The target is ParE, a plasmid stabilization system protein from Bacteroidota. The site on it spans helices, a stretch of strand and nearby loops, and the binder is an antibody Fv.

Target sequence: MKTKTYSLELSDEAEVDFDKSYEFYSEDSIKVADTFFKQINLGFENIKQNPKSFPIAHNDVRKYVVKKFPFVIYYRIVHAVIQVIAIFHTSRNPEIWNERT

Starting design: VH: EVQLVQSGAEVKKPGSSVKVSCKASGGTFRDDAISWVRQAPGQGLEWMGAIMPLFDAANYAQKFQGRVTITADESTSTAYMELSSLRSEDTAVYYCAREEGTTLALHYWGQGTLVTVSS VL: NFMLTQPHSVSESPGKTVTISCTRSSGIINSLDLQWYQQRPGSAPTTVIYEGNKRPSGVPDRFSGSIDSSSNSASLTISGLKTEDEADYYCQSYDYVIYTQVFGGGTKLTVL

This is the structural model for those sequences.
């Protein structure tokens, strides 16, 4: 049995989202920052394994809630490519990433 | 060394509430999630909810939503689980458990707190 | 939301090998978020496998974990079975849709 293979790409804005959040945590605790990094990467792997199983946030954008951290990975599926468009703290307004689509 | 010590056994009447404490020592209390897991006599493990003390953010299993409140006090390194509107089927051993570092595994468990609900 | 299904009980003789299955009902099983716990009578659970196949410090290498994508299941294998391995075993994963930790129903291992 063969499963559909997806690739995952971060937008430039999503890379910046991640970098800022990682730097924020690393100033407080490198252990917390490394845990955040691992949970984000686990999130990417979970999305790649079953990209259509996570809830729709708006239109064709889906959301994945990061475990342990109040962050959401926003992504969309274009053919066999998963496009990560934002990695936001849950307190942020999702309209900010909506302009990225 | 990480250790979780829970409050002692309790006997409660139906309709009342119980609040179980879980004092953590070792490691950094604020950095790891504390889960609450219960086990009725002769039954399996049932996850109730968790808190991430760093964010003062709790989430709950749907079954317990509205009846359970999980809190943490960083100043005492203690997590609490309060279950309200108790019924006889809430008789169980209640465990706190702590995720370690970057894993999702519950590596550290408290000794358990027996809560008996009887009239 | 999904369930993890385990056999209710398994038994095997000392020195032999036993395998305990854990089948996920919906969605693809993910080794990165699959744990196994051992619970001896009267005791709290302890981790024997995390992230599908990793052992915590102190867990003997006769405990191993694996994933079978074709059956959407995980397995805990205990070789060289010892009488102290007699316990309840639970698999556990995380439901990222409803944000819940999910335990399997548990398997009672009897060592005869």
């Amino acid at each position: 049995m063969k499963t559909k293979t997806y690739s995952l790409e971060l937008s430039d804005e999503a890379e910046v989202d991640f970098d800022k959040s990682y730097e924020f945590y690393s100033e407080d605790s490198i252990k917390v920052a490394d845990t955040f990094f691992k949970q984000i990467n686990l999130g990417f792997e979970n999305i790649k394994q079953n990209p259509k199983s996570f809830p729709i946030a708006h239109n064709d954008v889906r959301k994945y809630v990061v475990k342990k951290f109040p962050f959401v990975i926003y992504y969309r599926i274009v053919h066999a490519v998963i496009q990560v468009i934002a990695i936001f703290h849950t307190s942020r307004n999702p309209e900010i990433w909506n302009e990225r689509t | 060394e990480v250790q979780l010590v829970q409050s002692g056994a309790e006997v409660k009447k139906p309709g009342s509430s119980v609040k179980v404490s879980c004092k953590a020592s070792g490691g950094t209390f604020r950095d790891d999630a504390i889960s609450w897991v219960r086990q009725a006599p002769g039954q399996g493990l049932e996850w109730m909810g968790a808190i991430m003390p760093l964010f003062d953010a709790a989430n709950y299993a749907q079954k317990f939503q509205g009846r359970v409140t999980i809190t943490a006090d960083e100043s005492t390194s203690t997590a609490y689980m309060e279950l309200s509107s108790l019924r006889s089927e809430d008789t169980a051993v209640y465990y706190c458990a702590r995720e370690e570092g970057t894993t999702l595994a519950l590596h550290y468990w408290g000794q358990g707190t027996l809560v008996t609900v009887s009239s | 939301n999904f369930m993890l299904t385990q056999p209710h009980s398994v038994s095997e003789s000392p020195g032999k090998t036993v395998t305990i299955s854990c089948t996920r009902s919906s969605g693809i099983i993910n080794s990165l978020d699959l744990q196994w716990y051992q619970q001896r009578p009267g005791s709290a659970p302890t981790t024997v496998i995390y992230e599908g196949n990793k052992r915590p410090s102190g867990v003997p290498d006769r405990f191993s974990g694996s994933i079978d994508s074709s059956s959407n299941s995980a397995s805990l294998t205990i070789s060289g079975l010892k009488t102290e391995d007699e316990a309840d075993y639970y698999c556990q994963s995380y439901d990222y849709v409803i944000y819940t930790q999910v335990f399997g129903g548990g398997t009672k291992l009897t060592v005869l």

Every structure and binding outcome here comes from computation, not experiment. Numbering is sequential along each chain; binder residues carry VH or VL, and unprefixed residues belong to the target. Each variant is compared with its parent, the best design so far.

## Variant 1

Problem: VH Phe55 packs against Tyr25, Phe69 and Pro70, VH Glu99 forms salt bridges with Lys67 and Lys68, and VL Tyr99 touches Val65. How would you rate VH Phe55→Asp, VH Glu99→Gln and VL Tyr99→Phe together?

Solution: Very harmful, most likely. No reliable pose emerges, plausibly because aromatic packing and a charge partner disappear together. The parent stays.

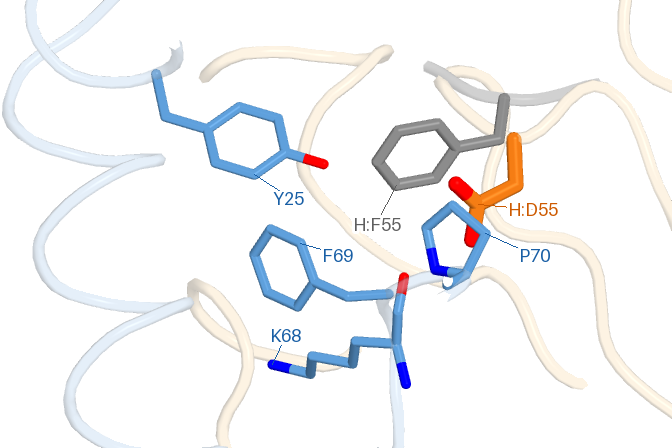
VH Phe55→Asp is overlaid on the parent's pose, with the old side chain gray, the new one orange, and target Tyr25, Phe69 and Pro70 blue. Here and below, any dashes link polar atoms that lie close in one sampled model; the description keeps to bonds found in a majority of the models.

## Variant 2

Problem: VH Glu99 pairs with two target lysines, while VL Tyr96 hydrogen-bonds to Asn46 and packs against it, target Phe54 and Tyr64. What happens to affinity with VH Glu99→Thr and VL Tyr96→Trp?

Solution: Predicted affinity falls sharply, so both are dropped. The pose is uncertain, but threonine lacks the charge and tryptophan the hydroxyl, and either could matter.

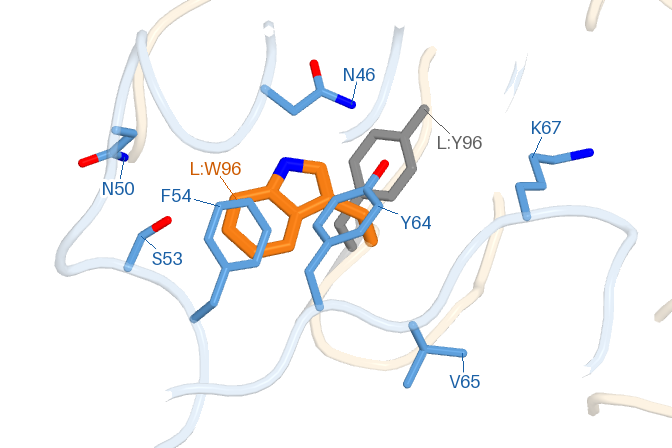
VL Tyr96→Trp is overlaid on the parent's pose near target Asn46, Phe54 and Tyr64.

## Variant 3

Problem: VH Met52 rests against Lys68, and VL Leu32 against Leu42 and Glu45. Is VH Met52→Phe with VL Leu32→Asp an improvement or a regression?

Solution: A large predicted regression, and the parent stands. There is no dependable pose, though an aspartate would probably suit neither greasy Leu42 nor acidic Glu45.

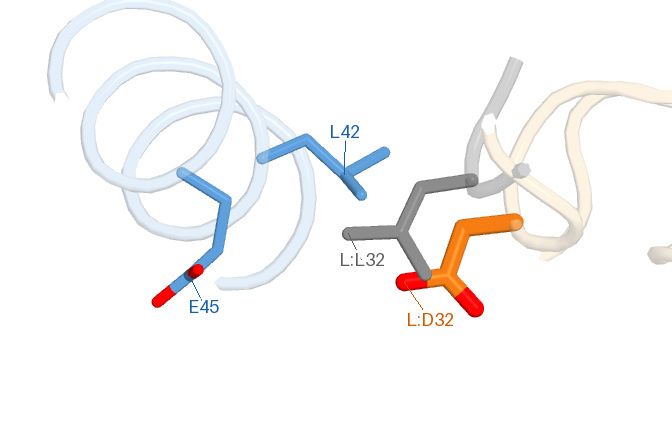
VL Leu32→Asp is shown with target Leu42 and Glu45.

## Variant 4

Problem: VH Leu54, in CDR-H2, only grazes Val32, and VL Asn30, in CDR-L1, hydrogen-bonds to Asn46. Weaker or stronger: the binder with VH Leu54→Phe and VL Asn30→Ser?

Solution: Stronger, by prediction, and this becomes the parent. The phenylalanine packs against Tyr25, Asp28 and Val32, and the serine hydrogen-bonds to Gln49. Elsewhere, VH Asp31 gains contacts with Ser29 and Lys31, although VH Thr102 leaves Thr35 and VH Arg98 nears the like-charged Lys31. The ring probably covers surface that leucine cannot reach, but either mutation could contribute.

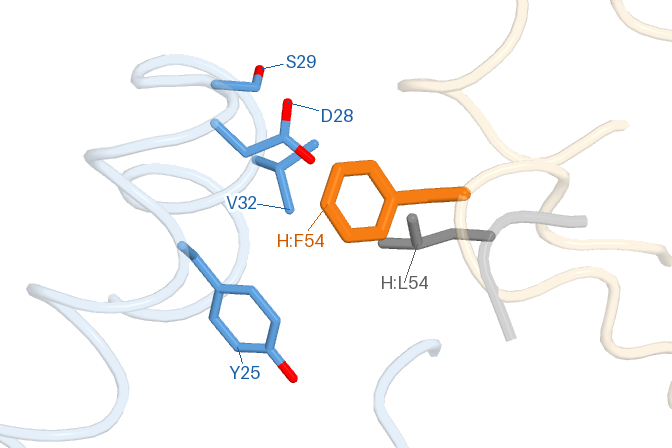
VH Leu54→Phe is shown with target Tyr25, Asp28 and Val32.

## Variant 5

Problem: VH Phe54 now covers Tyr25, Asp28 and Val32, and VL Leu32 still meets Leu42 and Glu45. Would VH Phe54→Leu with VL Leu32→Glu be a gain or a loss?

Solution: A heavy predicted loss, with no trustworthy pose, so neither is kept. The starting design tolerates VH Leu54, which casts suspicion on placing another acid beside Glu45.

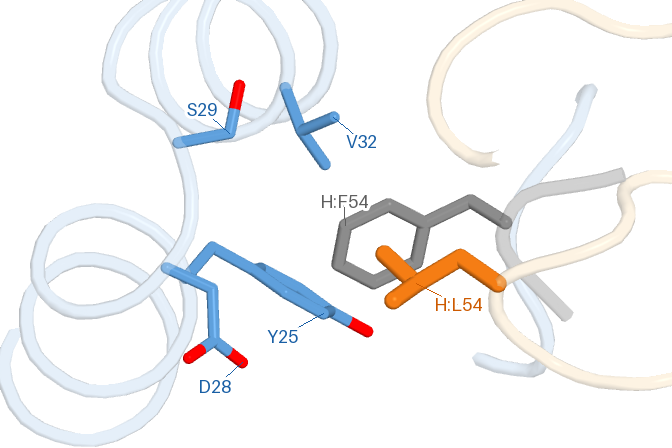
VH Phe54→Leu appears beside target Tyr25, Asp28 and Val32.

## Variant 6

Problem: VL Ile28 touches Asn50, while VH Phe54 and VL Leu32 sit as before. Would you expect VH Phe54→Leu, VL Ile28→Ser and VL Leu32→Phe to loosen the binder's hold?

Solution: Yes, the modelled hold loosens greatly, and the parent stays. No convincing pose shows why, but one ring's packing is given up and the other may fit poorly against the helix.

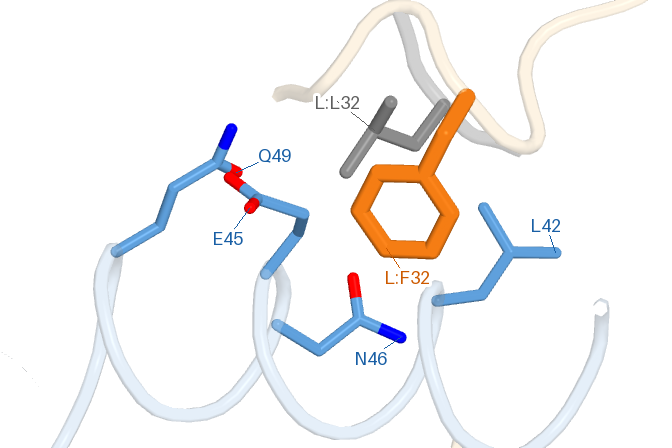
VL Leu32→Phe is overlaid on the parent's pose near target Leu42, Glu45 and Asn46.

## Variant 7

Problem: VH Leu104, in CDR-H3, lies against Leu42 and Lys67, and VL Ile28 against Asn50. How would you rate VH Leu104→Glu with VL Ile28→Ser?

Solution: Beneficial, most likely, and both carry forward. The glutamate still packs against Leu42 while adding a hydrogen bond to Gln39 and a salt bridge with Lys67. The serine hydrogen-bonds to Asn50, and VL Val97 picks up target Phe54. Both mutations give polar target groups a partner, which may explain the gain.

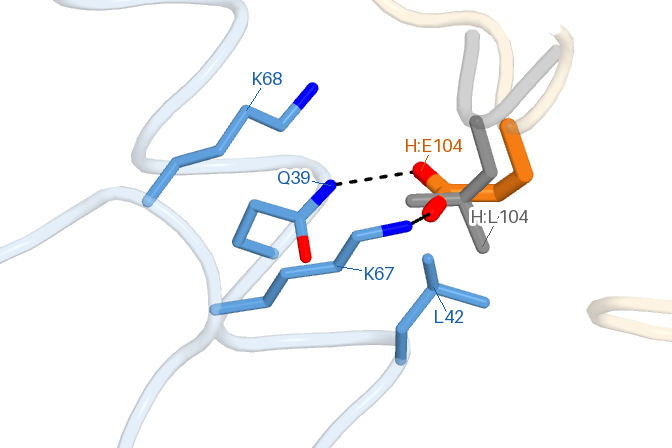
VH Leu104→Glu is shown among target Gln39, Leu42, Lys67 and Lys68.

## Variant 8

Problem: VL Leu32 contacts Leu42 and Glu45, and VL Val97, in CDR-L3, contacts target Phe54. What happens to affinity with VL Leu32→Gly and VL Val97→Phe?

Solution: Computed affinity falls, and the parent stands. The phenylalanine reaches target Ser53 and Phe54, but glycine makes no lasting contact. VH Glu104 also loses Leu42, VL Ser30 loses Gln49, and VL Tyr96 loses target Phe54. Removing the leucine probably costs more than the ring can repay.

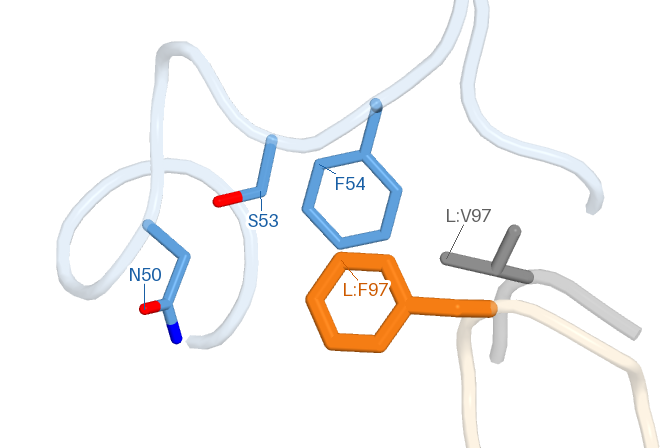
VL Val97→Phe appears beside target Asn50, Ser53 and Phe54.

## Variant 9

Problem: VH Phe54 spans Tyr25, Asp28 and Val32, VL Ile29 brushes Gln49, and VL Leu32 meets Leu42 and Glu45. Are VH Phe54→Ile, VL Ile29→Ser and VL Leu32→Lys an improvement or a regression?

Solution: A predicted regression, so all are dropped. Isoleucine retains only Val32, lysine only Leu42, and serine remains marginal. Thinner packing in both chains is the likely cause.

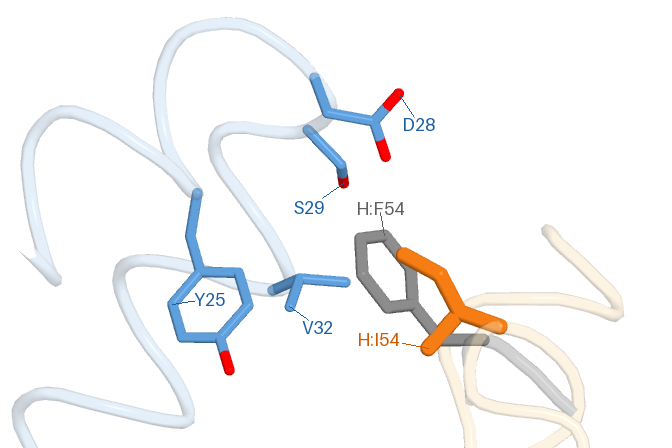
VH Phe54→Ile is shown with target Tyr25, Asp28 and Val32.

## Variant 10

Problem: VH Phe55 nestles against Tyr25, Phe69 and Pro70, and VL Ser30 hydrogen-bonds to Gln49. Weaker or stronger: the binder with VH Phe55→Tyr and VL Ser30→Asn?

Solution: Weaker, as modelled, and the parent stays. Tyrosine trades packing against Tyr25 for a hydrogen bond, asparagine bonds to Asn46, and VL Tyr96 loses target Phe54. VH Glu104 gains salt bridges with Lys38 and Lys68, so the lost packing may outweigh the added polar contacts.

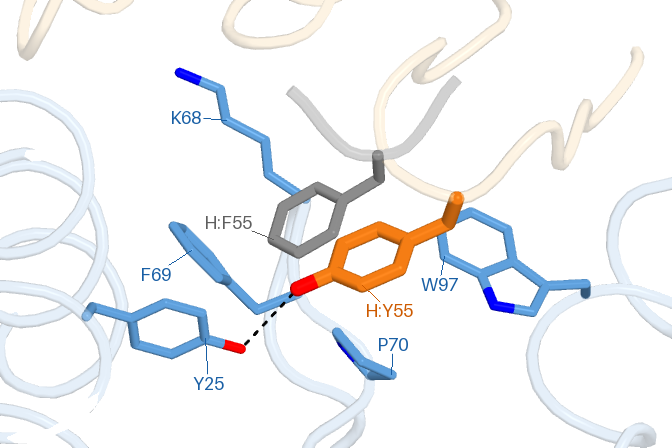
VH Phe55→Tyr is shown among target Tyr25, Phe69 and Pro70.

## Variant 11

Problem: VH Thr103 skims Lys38 and Lys68, while VH Glu104 engages Gln39, Leu42 and Lys67. Would VH Thr103→Asp with VH Glu104→Asn be a gain or a loss?

Solution: Neither one; predicted binding is about level, and the parent is retained. Asparagine keeps only the Gln39 hydrogen bond, and aspartate hardly reaches the lysines. The contacts do not explain the tie, though preserving the loop's net charge may help.

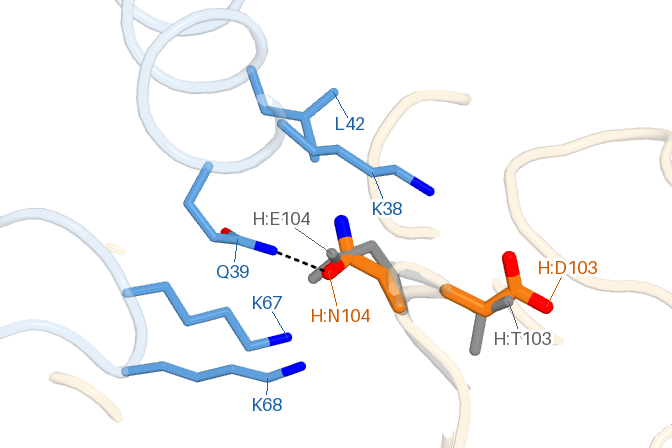
VH Thr103→Asp and VH Glu104→Asn appear with target Lys38, Gln39, Leu42, Lys67 and Lys68.

## Variant 12

Problem: VH Arg30 forms a salt bridge with Asp28, which VH Phe54 touches along with Tyr25 and Val32. Would you expect VH Arg30→Lys and VH Phe54→Asp to loosen the hold?

Solution: Yes, the predicted hold loosens severely, and both are discarded. Lysine preserves the salt bridge, but aspartate packs only against Val32 and puts negative charge near Asp28. Repulsion and lost packing probably compound each other.

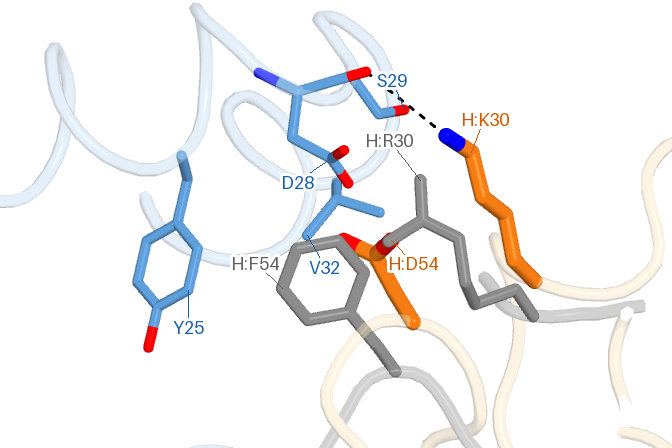
VH Arg30→Lys and VH Phe54→Asp appear with target Tyr25, Asp28 and Val32.

## Variant 13

Problem: VH Thr103 skims Lys38 and Lys68, VL Val97 touches target Phe54, and VL Gln101 scarcely reaches Lys67. How would you rate VH Thr103→Asp, VL Val97→Phe and VL Gln101→Glu?

Solution: Beneficial, most likely, and this is the new parent. VL Glu101 forms a salt bridge with Lys67, the phenylalanine covers target Ser53 and Phe54, and the aspartate stays peripheral. VH Glu104 gains a bridge to Lys68, while VL Ser30 loses its bond to Gln49. Better charge matching and broader packing, this time with VL Leu32 intact, may both contribute.

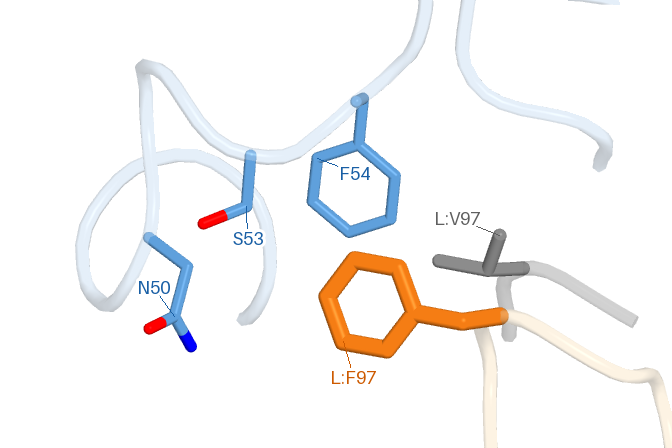
VL Val97→Phe is shown with target Asn50, Ser53 and Phe54.

## Variant 14

Problem: VH Arg30 pairs with Asp28, VL Tyr96 lies against Asn46 and Tyr64, and VL Glu101 pairs with Lys67. What happens to affinity with VH Arg30→Leu, VL Tyr96→Arg and VL Glu101→Thr?

Solution: Predicted affinity plunges, and the parent stands. The pose is unresolved, but removing salt bridges while bringing positive charge toward Lys67 is a plausible cause.

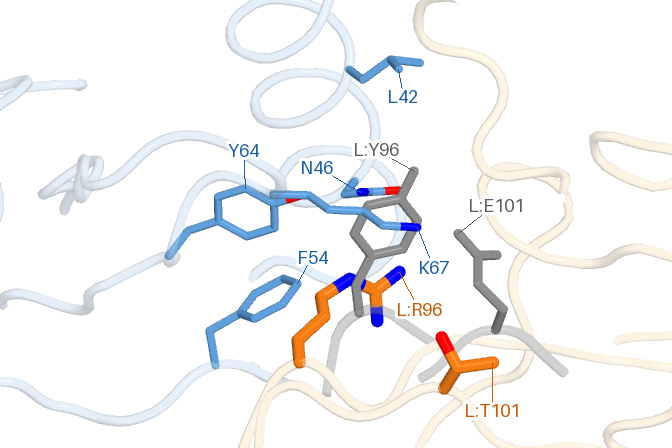
VL Tyr96→Arg and VL Glu101→Thr appear with target Asn46, Tyr64 and Lys67.

## Variant 15

Problem: VH Asp31 hydrogen-bonds to Ser29 and packs against Lys31 and Val32, while VL Glu51 pairs with Lys38. Is VH Asp31→Ile with VL Glu51→Asp an improvement or a regression?

Solution: A large computed regression, so neither is kept. The packing and salt bridge survive, and VH Met52 gains contact with Lys68, but the Ser29 hydrogen bond goes. Losing that bond and an acid near Lys31 may hurt, though the contacts hardly explain so large a drop.

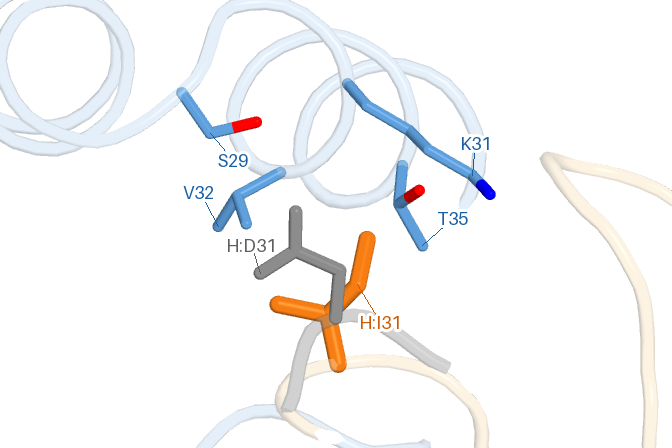
VH Asp31→Ile is shown with target Ser29, Lys31 and Val32.

## Variant 16

Problem: VH Asp32 forms a salt bridge with Lys31, and VH Gly101 makes a backbone hydrogen bond to Thr35. Weaker or stronger: the binder with VH Asp32→Trp and VH Gly101→Tyr?

Solution: Much weaker, by prediction, and the parent stays. Tyrosine keeps the backbone bond and packs against Val32 and Thr35, but tryptophan merely brushes Lys31. VH Met52 gains Lys68, while VH Thr102 loses Asp34 and VH Glu104 loses Leu42. The missing salt bridge and a crowded CDR-H3 could both be responsible.

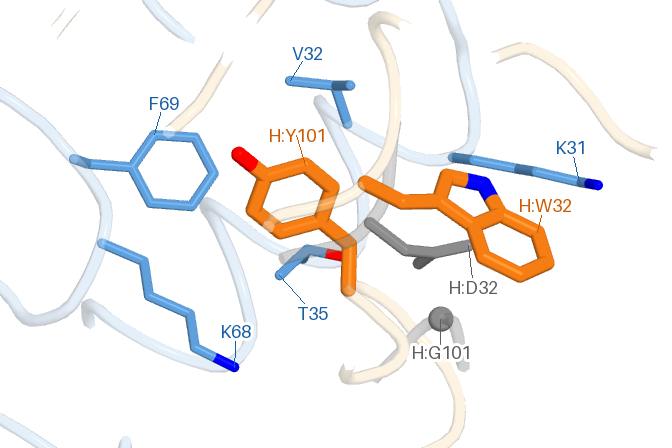
VH Asp32→Trp and VH Gly101→Tyr appear with target Lys31, Val32 and Thr35.

## Variant 17

Problem: VH Glu99 pairs with Lys68, VL Leu32 meets Leu42 and Glu45, and VL Glu101 pairs with Lys67. Would VH Glu99→Trp, VL Leu32→Met and VL Glu101→Asp be a gain or a loss?

Solution: A predicted loss, so all are dropped. Tryptophan packs against Thr35, Gln39, Lys67 and Lys68, and methionine adds Asn46. However, Lys68 loses its bridges to VH positions 99 and 104, and the shorter aspartate hardly reaches Lys67, which VL Asp33 picks up. Extra packing apparently cannot replace those charge pairs.

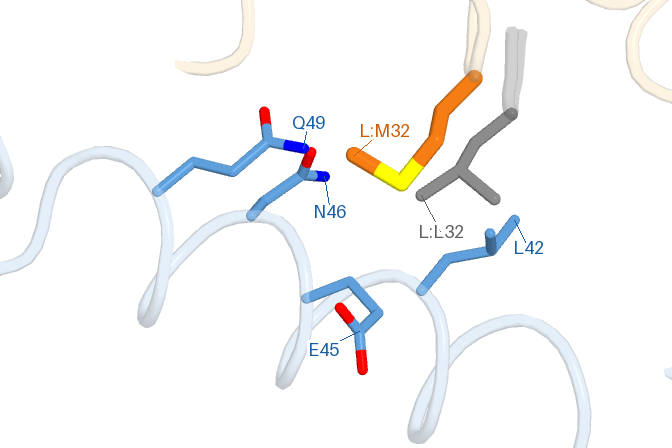
VL Leu32→Met is shown with target Leu42, Glu45 and Asn46.

## The final design

The best design is variant 13, predicted to bind far better than the start. It carries VH Leu54→Phe, VH Thr103→Asp, VH Leu104→Glu, VL Ile28→Ser, VL Asn30→Ser, VL Val97→Phe and VL Gln101→Glu.

Final sequence: VH: EVQLVQSGAEVKKPGSSVKVSCKASGGTFRDDAISWVRQAPGQGLEWMGAIMPFFDAANYAQKFQGRVTITADESTSTAYMELSSLRSEDTAVYYCAREEGTDEALHYWGQGTLVTVSS VL: NFMLTQPHSVSESPGKTVTISCTRSSGSISSLDLQWYQQRPGSAPTTVIYEGNKRPSGVPDRFSGSIDSSSNSASLTISGLKTEDEADYYCQSYDYFIYTEVFGGGTKLTVL

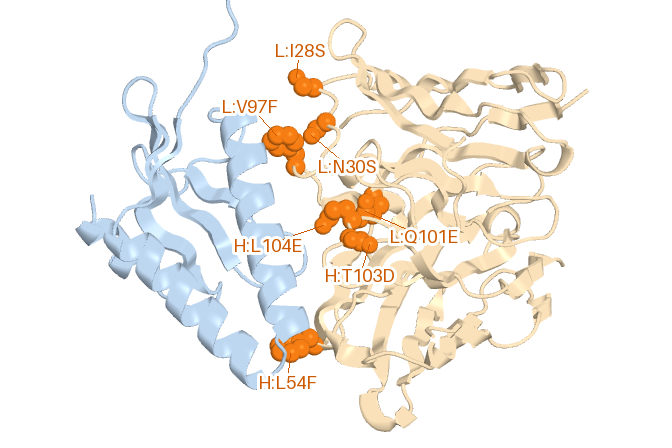
The final complex shows the target in pale blue and the binder in pale orange, with side chains that differ from the start as orange spheres.

## What ParE wants from a binder

Because the mutations always come in groups, each position's preference is an inference. The predictions favor acids facing the target's lysines: VH Glu99, VH Glu104 and VL Glu101 around Lys67 and Lys68, VH Asp31 and VH Asp32 by Lys31, and VL Glu51 by Lys38. A basic side chain at VH position 30 complements Asp28.

They also favor aromatic packing on either side of these charges. VH Phe54 and VH Phe55 cover the surface around Tyr25, VL Tyr96 lies against Asn46 and Tyr64, and VL Phe97 covers target Ser53 and Phe54. Against Leu42 and Glu45, VL Leu32 looks best, since every variant replacing it fares worse.

The predictions argue against acids beside Asp28 or Glu45, smaller or more polar replacements for the CDR-H2 phenylalanines, and trading salt bridges for bulk.